# Reshaping a minibinder against a hemerythrin-like protein

The target was a hemerythrin-like domain-containing protein from Gammaproteobacteria.

Target sequence: MTGLMQTNNIPQVAMAFMNDVHAEEAELVNRLNELIEQHKKDPSVEAEIDQAMMEWIEHTVAHFERENRLMQETGFPAYSIHAEEHDRALAALNLLHKNWREQRDIVVLAEYVQINWPQWFHDHISTMDTVTALFFQQSGLTV

Starting binder sequence: MKEREERERDEEREERKRERKEEEKEKIIRMFKKFFERFGDENDFDYAIKRLKRRIDKYFDRNYDD

Predicted structure:
């Protein structure tokens, strides 16, 4: 399936900067998935897979740090819960990357990227990010 | 008997801990409901609340057993 997370399938939240970052992440993951499919024919793409995973993790770290900071600054009541979801997601990504570097297990990587991540991404955005973005909007945040 | 009294005190302490845990969950749920009711799409409201309750339950299971 090309485009695992199409822009029109990403839940939209009340804050534009969050919608922009979610679209950027989906583009990064879609490109990674293209490399995963190419790996069947050309294993030399493994270096490009490494780079794509690093870009995805760096983007995710920056996005979560910004959201966590804004939640603290605005006094979001469920900050600790939302931040723990961020910590768990990053731990999963870092573990996935470590396993890829050590094992080159394309099947495990594909399963996470094609099945587990899209489910988590949709659920996180449509629930926790939705409430968080509404809170940001009502707090008068103008990022 | 002292053993019975100690067991009853331990049971009361554990019950108060459960009550505080549930009160904190309810405060968070009430906040989410207020925001969704005022500013959200009604279809998204039911879905989000159901899933948030589950994730809030799991969070407290991981973090309030200390």

All structures and binding outcomes here were computed, and none was measured.

## Step 1: F32H and F39Y

The model suggested that F32H with F39Y lowered affinity relative to the starting design, the first parent. On the binder's first helix, Phe32 had rested against target Ala78 and Val131, and Phe39 against target Leu134 and Gln138. Both replacements added polarity, which may have suited this largely nonpolar surface poorly. The variant could not be placed reliably and was dropped.

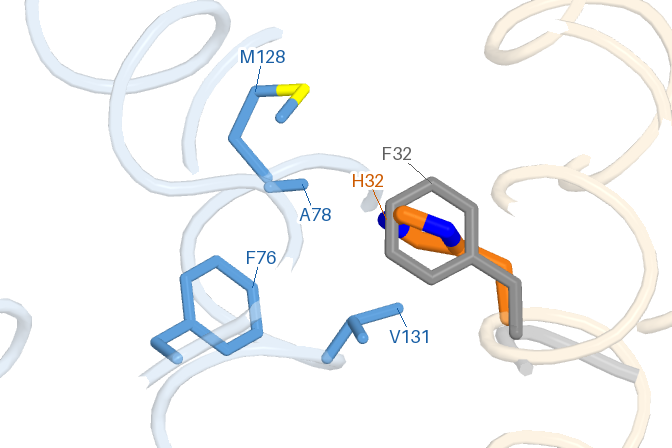
F32H, with the old side chain in gray, the new one in orange, and target Phe76, Ala78, Met128 and Val131 in blue. These views use one predicted model apiece and draw its polar contacts as dashes; the text follows the consensus of the predictions, so the two can differ.

## Step 2: F32Q and R62K

The predicted effect of F32Q with R62K was detrimental. Glutamine put a polar amide in place of the binder's nonpolar Phe32 ring. Lysine kept the charge of second-helix Arg62, which had formed a salt bridge with target Glu84, but shortened its reach. With no dependable structure, the two effects could not be separated.

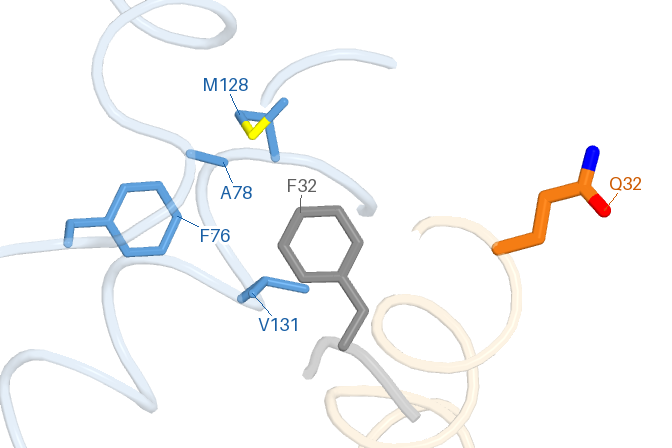
F32Q, overlaid on the parent's pose, near target Phe76, Ala78, Met128 and Val131.

## Step 3: F35W and L52K

For F35W with L52K, the forecast was worse binding. Binder Phe35 had lain against target Phe135, and binder Leu52 against target Thr127 and Met128. The new arrangement was uncertain, but tryptophan may have been too bulky, and burying lysine's charge where leucine had sat was probably costly.

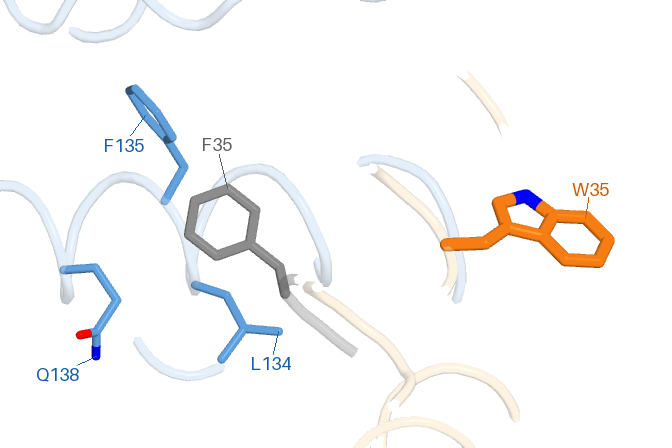
F35W, overlaid on the parent's pose, near target Leu134, Phe135 and Gln138.

## Step 4: F32E and R55Y

The computed change in binding for F32E with R55Y was a decrease. Binder Arg55 had made a salt bridge to target Glu85 and a hydrogen bond to target Thr127. Tyrosine could not supply that charge, while glutamate brought one to the nonpolar site of binder Phe32. Either mismatch could have contributed, though no trustworthy pose emerged.

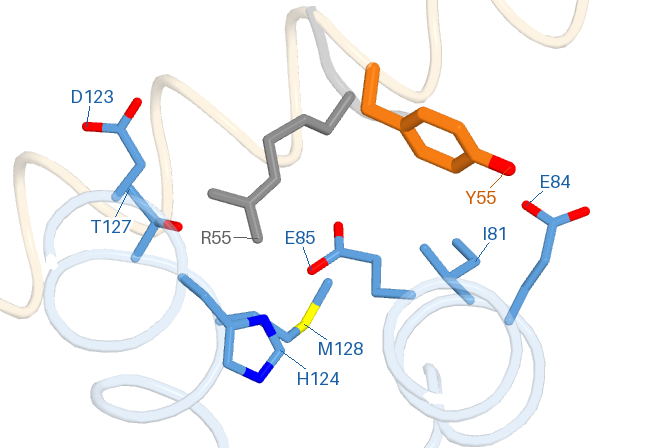
R55Y, overlaid on the parent's pose, near target Glu85, Asp123 and Thr127.

## Step 5: I56L and Y59R

When I56L and Y59R were introduced, the modelled complex was weaker. On the binder's second helix, Ile56 had only grazed target Ile81, whereas Tyr59 had covered target Ser80, Ile81 and Glu84. Flexible arginine may have been a poor substitute for that broad ring, even beside an acidic residue. The new contacts remained unresolved.

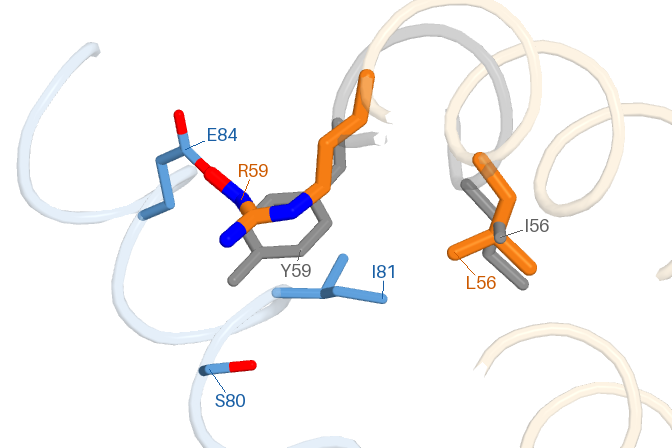
Y59R and I56L beside target Ser80, Ile81 and Glu84.

## Step 6: M31L and Y59D

The model indicated that M31L with Y59D left affinity lower than before. Binder Met31 had leaned on Pro77 in a target loop, where branched leucine might have fitted differently. Aspartate removed the binder's Tyr59 ring and risked repelling target Glu84. No reliable placement was available to check either idea, and the starting design remained the parent.

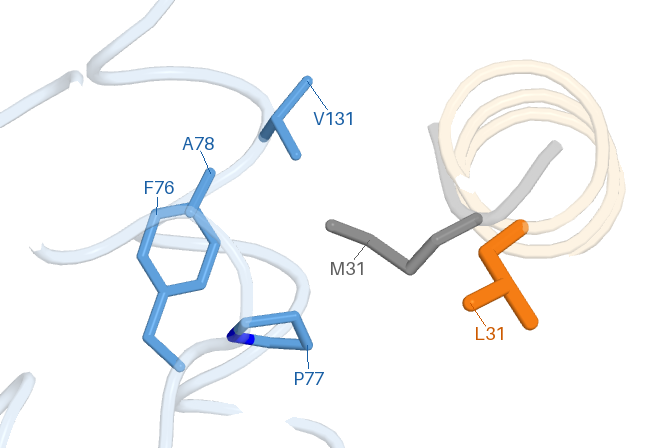
M31L, overlaid on the parent's pose, near target Phe76, Pro77, Ala78 and Val131.

## Step 7: R38E and F60Y

The predicted effect of R38E with F60Y was favorable. Binder position 38 had no lasting target contact with either charge, and position 60 only brushed target Ile81 with either ring. Elsewhere, binder Phe32 gained contact with target Phe76. A subtle change in seating was possible, but the replaced residues' own contacts did not explain the gain. This variant became the parent.

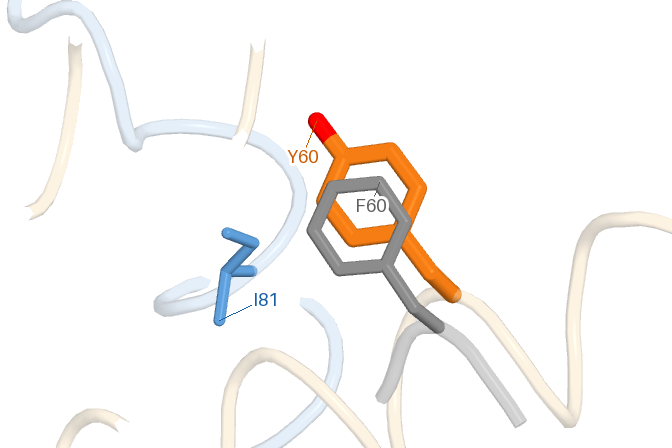
F60Y beside target Ile81.

## Step 8: I28A and R62K

In short, I28A with R62K was expected to bind far worse. Binder Ile28 had lightly touched target Pro77, Ala78 and Ile81, and binder Arg62 had paired with target Glu84 while lying against target Arg88. Shortening both side chains may have loosened the hold of both helices. The variant had no convincing bound position and was discarded.

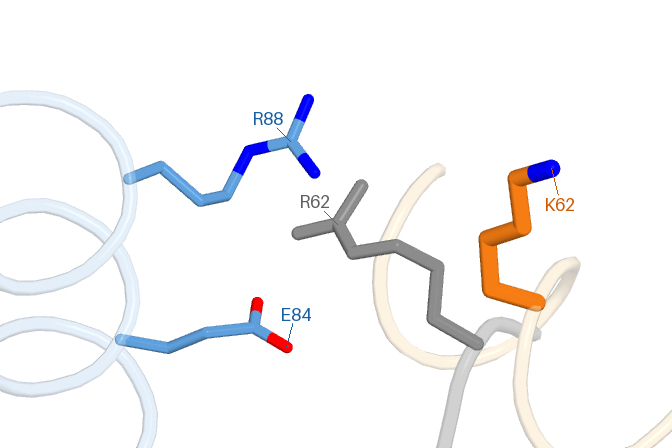
R62K, overlaid on the parent's pose, near target Glu84 and Arg88.

## Step 9: R51S and R55A

For R51S with R55A, computed binding decreased. Binder Arg51 had formed a salt bridge with target Asp123, and binder Arg55 with both Glu85 and Asp123. In a shifted pose, the new serine met target Thr127 and the alanine met target Met128, while binder Phe36 moved from target Thr130 and Val131 to Leu134. The fresh packing apparently did not make up for the lost charge pairs.

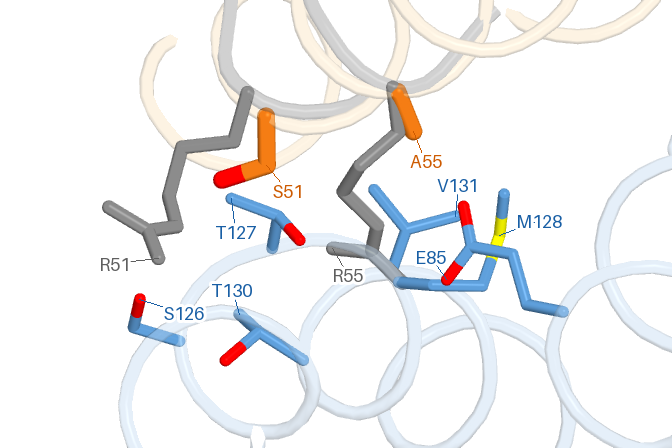
R55A and R51S near target Glu85, Thr127 and Met128, with the parent overlaid on the new pose.

## Step 10: M31I, F35R and Y59F

With M31I, F35R and Y59F in place, the complex was predicted to be weaker. Binder Phe35 had nestled against target Leu134, Phe135 and Gln138, a mostly nonpolar site that probably disfavored arginine. However, isoleucine also reshaped the side chain facing target Pro77, and binder position 59 lost its hydroxyl. The pose was uncertain, and no single replacement could be blamed.

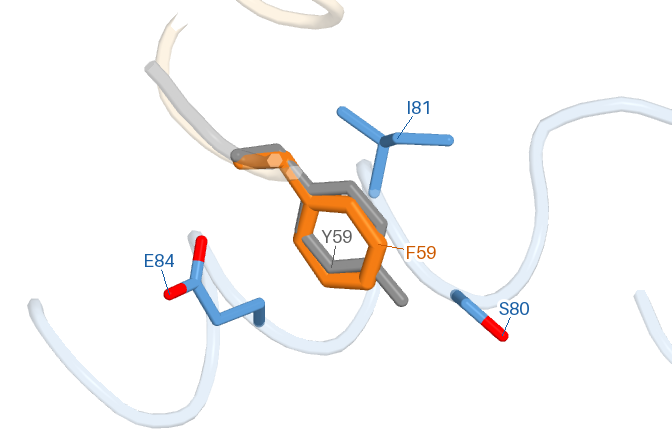
Y59F beside target Ser80, Ile81 and Glu84.

## Step 11: F45A and I49L

The model suggested that F45A with I49L raised affinity. Neither position on the binder's second helix steadily touched the target, before or after. Yet binder Ile28 settled against target Ala78 and binder Phe32 reached target Met128, while binder Phe39 left target Gln138. The replacements may have acted indirectly, by adjusting how the binder's helices sat together. Both were carried forward.

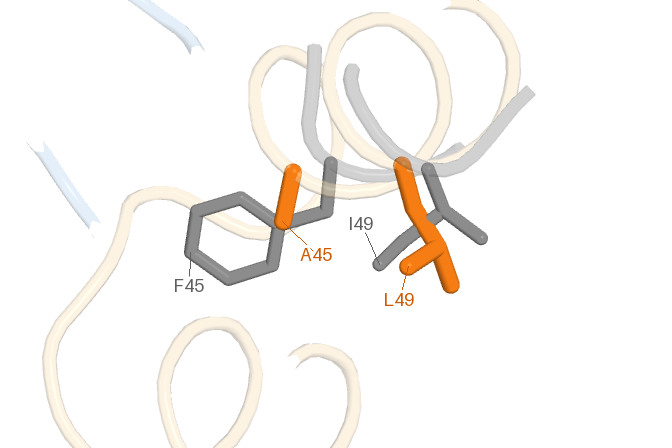
F45A and I49L, with no target residue close enough to be drawn.

## Step 12: F32M, R51K and R62K

The computed effect of F32M, R51K and R62K was strongly detrimental. Binder Phe32 had engaged target Phe76, Ala78, Met128 and Val131, whereas methionine held no steady contact. Binder Lys51 touched target Thr127 without bridging to Asp123. Binder Lys62 kept the bridge to target Glu84, but neighboring Asn63 lost its hydrogen bond to that residue. Preserving hydrophobicity and charge seemed insufficient when shape changed.

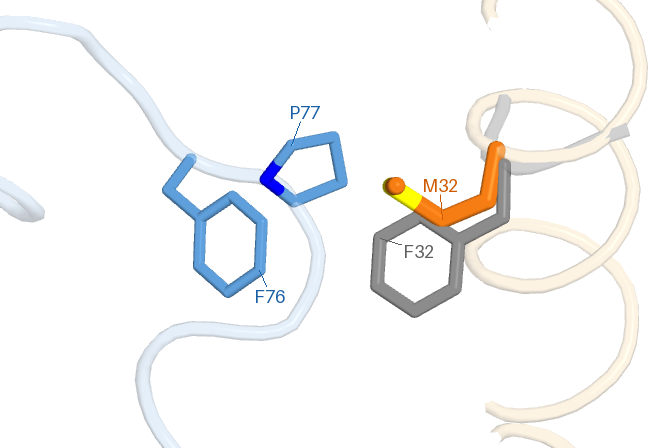
F32M near target Phe76 and Pro77, with the parent overlaid on the new pose.

## Step 13: F32L and R62K

The outlook for F32L with R62K was worse predicted binding. Of the target residues that binder Phe32 had reached, leucine retained only Val131, suggesting that it could not span the site as the ring had. Binder Lys62 again paired with target Glu84, and binder Asn63 again lost its hydrogen bond, so either replacement could have contributed.

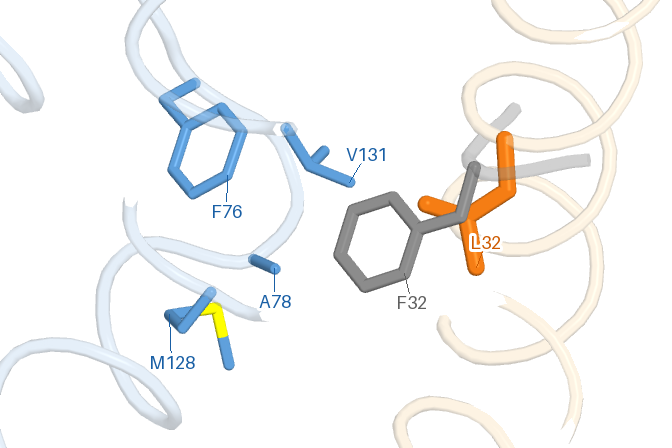
F32L beside target Phe76, Ala78, Met128 and Val131.

## Step 14: M31E and F36L

The predicted change in binding for M31E with F36L was a decrease. Binder Met31 had contacted target Phe76, Pro77 and Phe135, but glutamate kept only Pro77, plausibly because its charge suited the aromatic neighbors poorly. At binder position 36, leucine kept target Val131 and lost Thr130. The parent was retained.

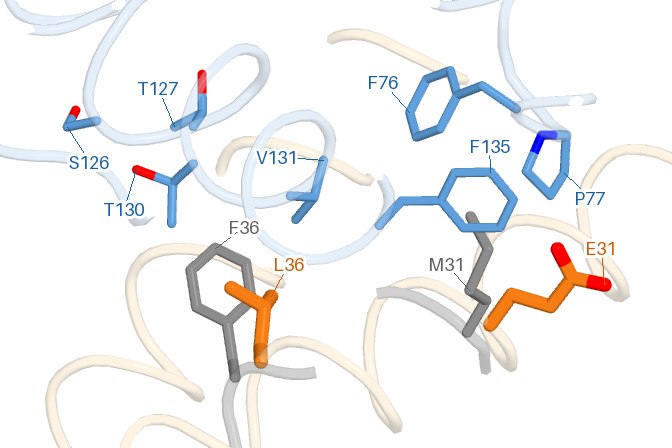
F36L and M31E near target Phe76, Pro77, Thr130, Val131 and Phe135.

## Step 15: F36L, I56T and Y64L

When F36L, I56T and Y64L were introduced, the modelled complex was far tighter. Binder Leu36 again rested only on target Val131, binder Thr56 preserved the contact with target Ile81, and binder loop position 64 still had no regular partner. Binder Ile28 gained packing against target Pro77 and Ile81, and binder Phe39 traded target Leu134 for Gln138. Binder Phe32 and Arg62 eased off target Phe76 and Arg88, respectively.

Better seating around binder Ile28 may have helped, though no replacement could be credited alone. The presence of F36L here also pointed to M31E as the likelier problem in step 14. This variant became the parent.

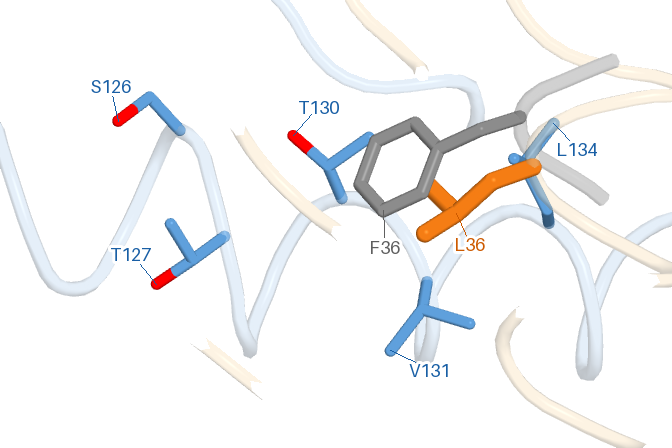
F36L beside target Thr127, Thr130, Val131 and Leu134.

## Step 16: F39L and L52K

According to the model, F39L with L52K left affinity much lower. Binder Leu52 had sat against target Thr127, Met128 and Val131, while binder Phe39 met only target Gln138. As in step 3, a variant carrying L52K could not be positioned with confidence. That was consistent with a penalty for burying charge, although L52K was never tested alone.

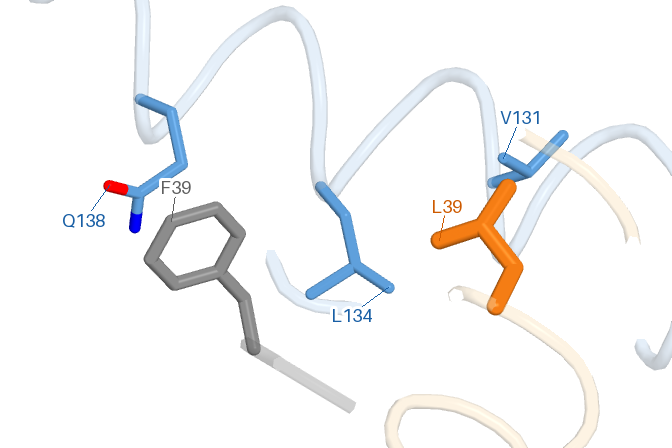
F39L, overlaid on the parent's pose, near target Val131, Leu134 and Gln138.

## Step 17: R54K and N63K

The predicted effect of R54K with N63K was about neutral. Binder position 54 made no persistent target contact in either form, and position 63 gave up only a glancing touch on target Glu84. These peripheral sites seemed tolerant, but the replacements were not carried forward.

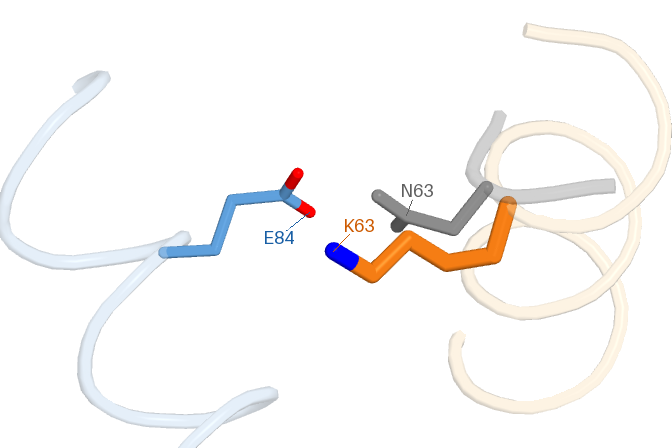
N63K near target Glu84.

## Step 18: K27Y and M31E

For K27Y with M31E, the forecast was far worse binding. The binder's new Tyr27 skimmed target Pro77, where lysine had made no steady contact. Binder Glu31 also merely skimmed that proline, whereas methionine had pressed against both it and target Phe76. Binder Ile28 lost target Pro77 and Ala78 too. As in step 14, a charge beside this nonpolar loop appeared unfavorable.

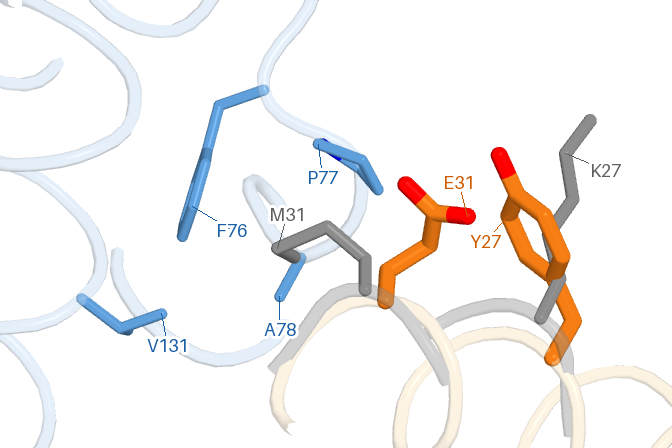
M31E and K27Y near target Phe76, Pro77, Ala78 and Val131.

## Step 19: R51S and R55S

The computed change in binding for R51S with R55S was a large decrease. Binder Ser55 made a hydrogen bond to target Glu85, and binder Ser51 grazed target Thr127, but the arginines' salt bridges to target Glu85 and Asp123 were gone. Echoing step 9, short neutral side chains seemed unable to stand in for long, positively charged ones.

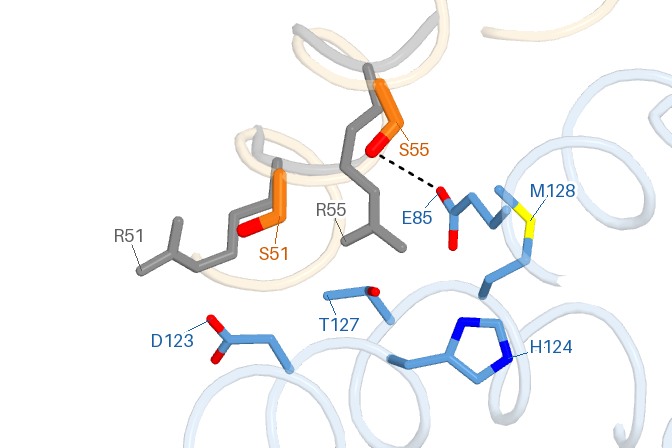
R55S and R51S near target Glu85, Asp123 and Thr127.

## The best design and what the target favored

The best design came from step 15 and was predicted to bind far better than the start, with a confidently modelled interface. It carried R38E and F60Y from step 7, F45A and I49L from step 11, and F36L, I56T and Y64L from step 15.

Final binder sequence: MKEREERERDEEREERKRERKEEEKEKIIRMFKKFLEEFGDENDADYALKRLKRRTDKYYDRNLDD

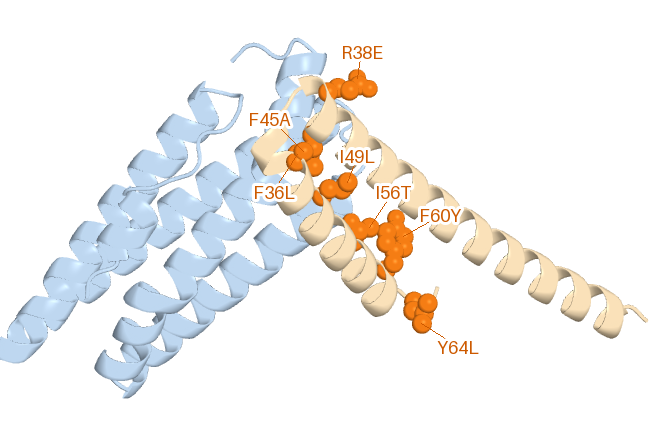
The whole final complex, with the target in pale blue, the binder in pale orange, and side chains that differ from the start as orange spheres.

Because replacements always came in groups, preferences at single positions remained inferences. On the binder's first helix, the predictions favored a nonpolar face: Ile28 and Met31 against the target loop around Pro77, the Phe32 ring against target Ala78, Met128 and Val131, and the Phe35 ring against target Leu134 and Phe135. Leucine sufficed at binder position 36.

On the second helix, they favored nonpolar Leu52 against target Thr127, Met128 and Val131, and Tyr59 across target Ser80, Ile81 and Glu84. Arginines at binder positions 51, 55 and 62 supplied the salt bridges to target Asp123, Glu85 and Glu84.

The predictions disfavored variants that put charge at binder positions 31, 32, 35, 52 or 59, exchanged Phe32 even for methionine or leucine, or shortened the bridging arginines. They favored keeping those central residues while adjusting positions at the edge of the interface or away from it.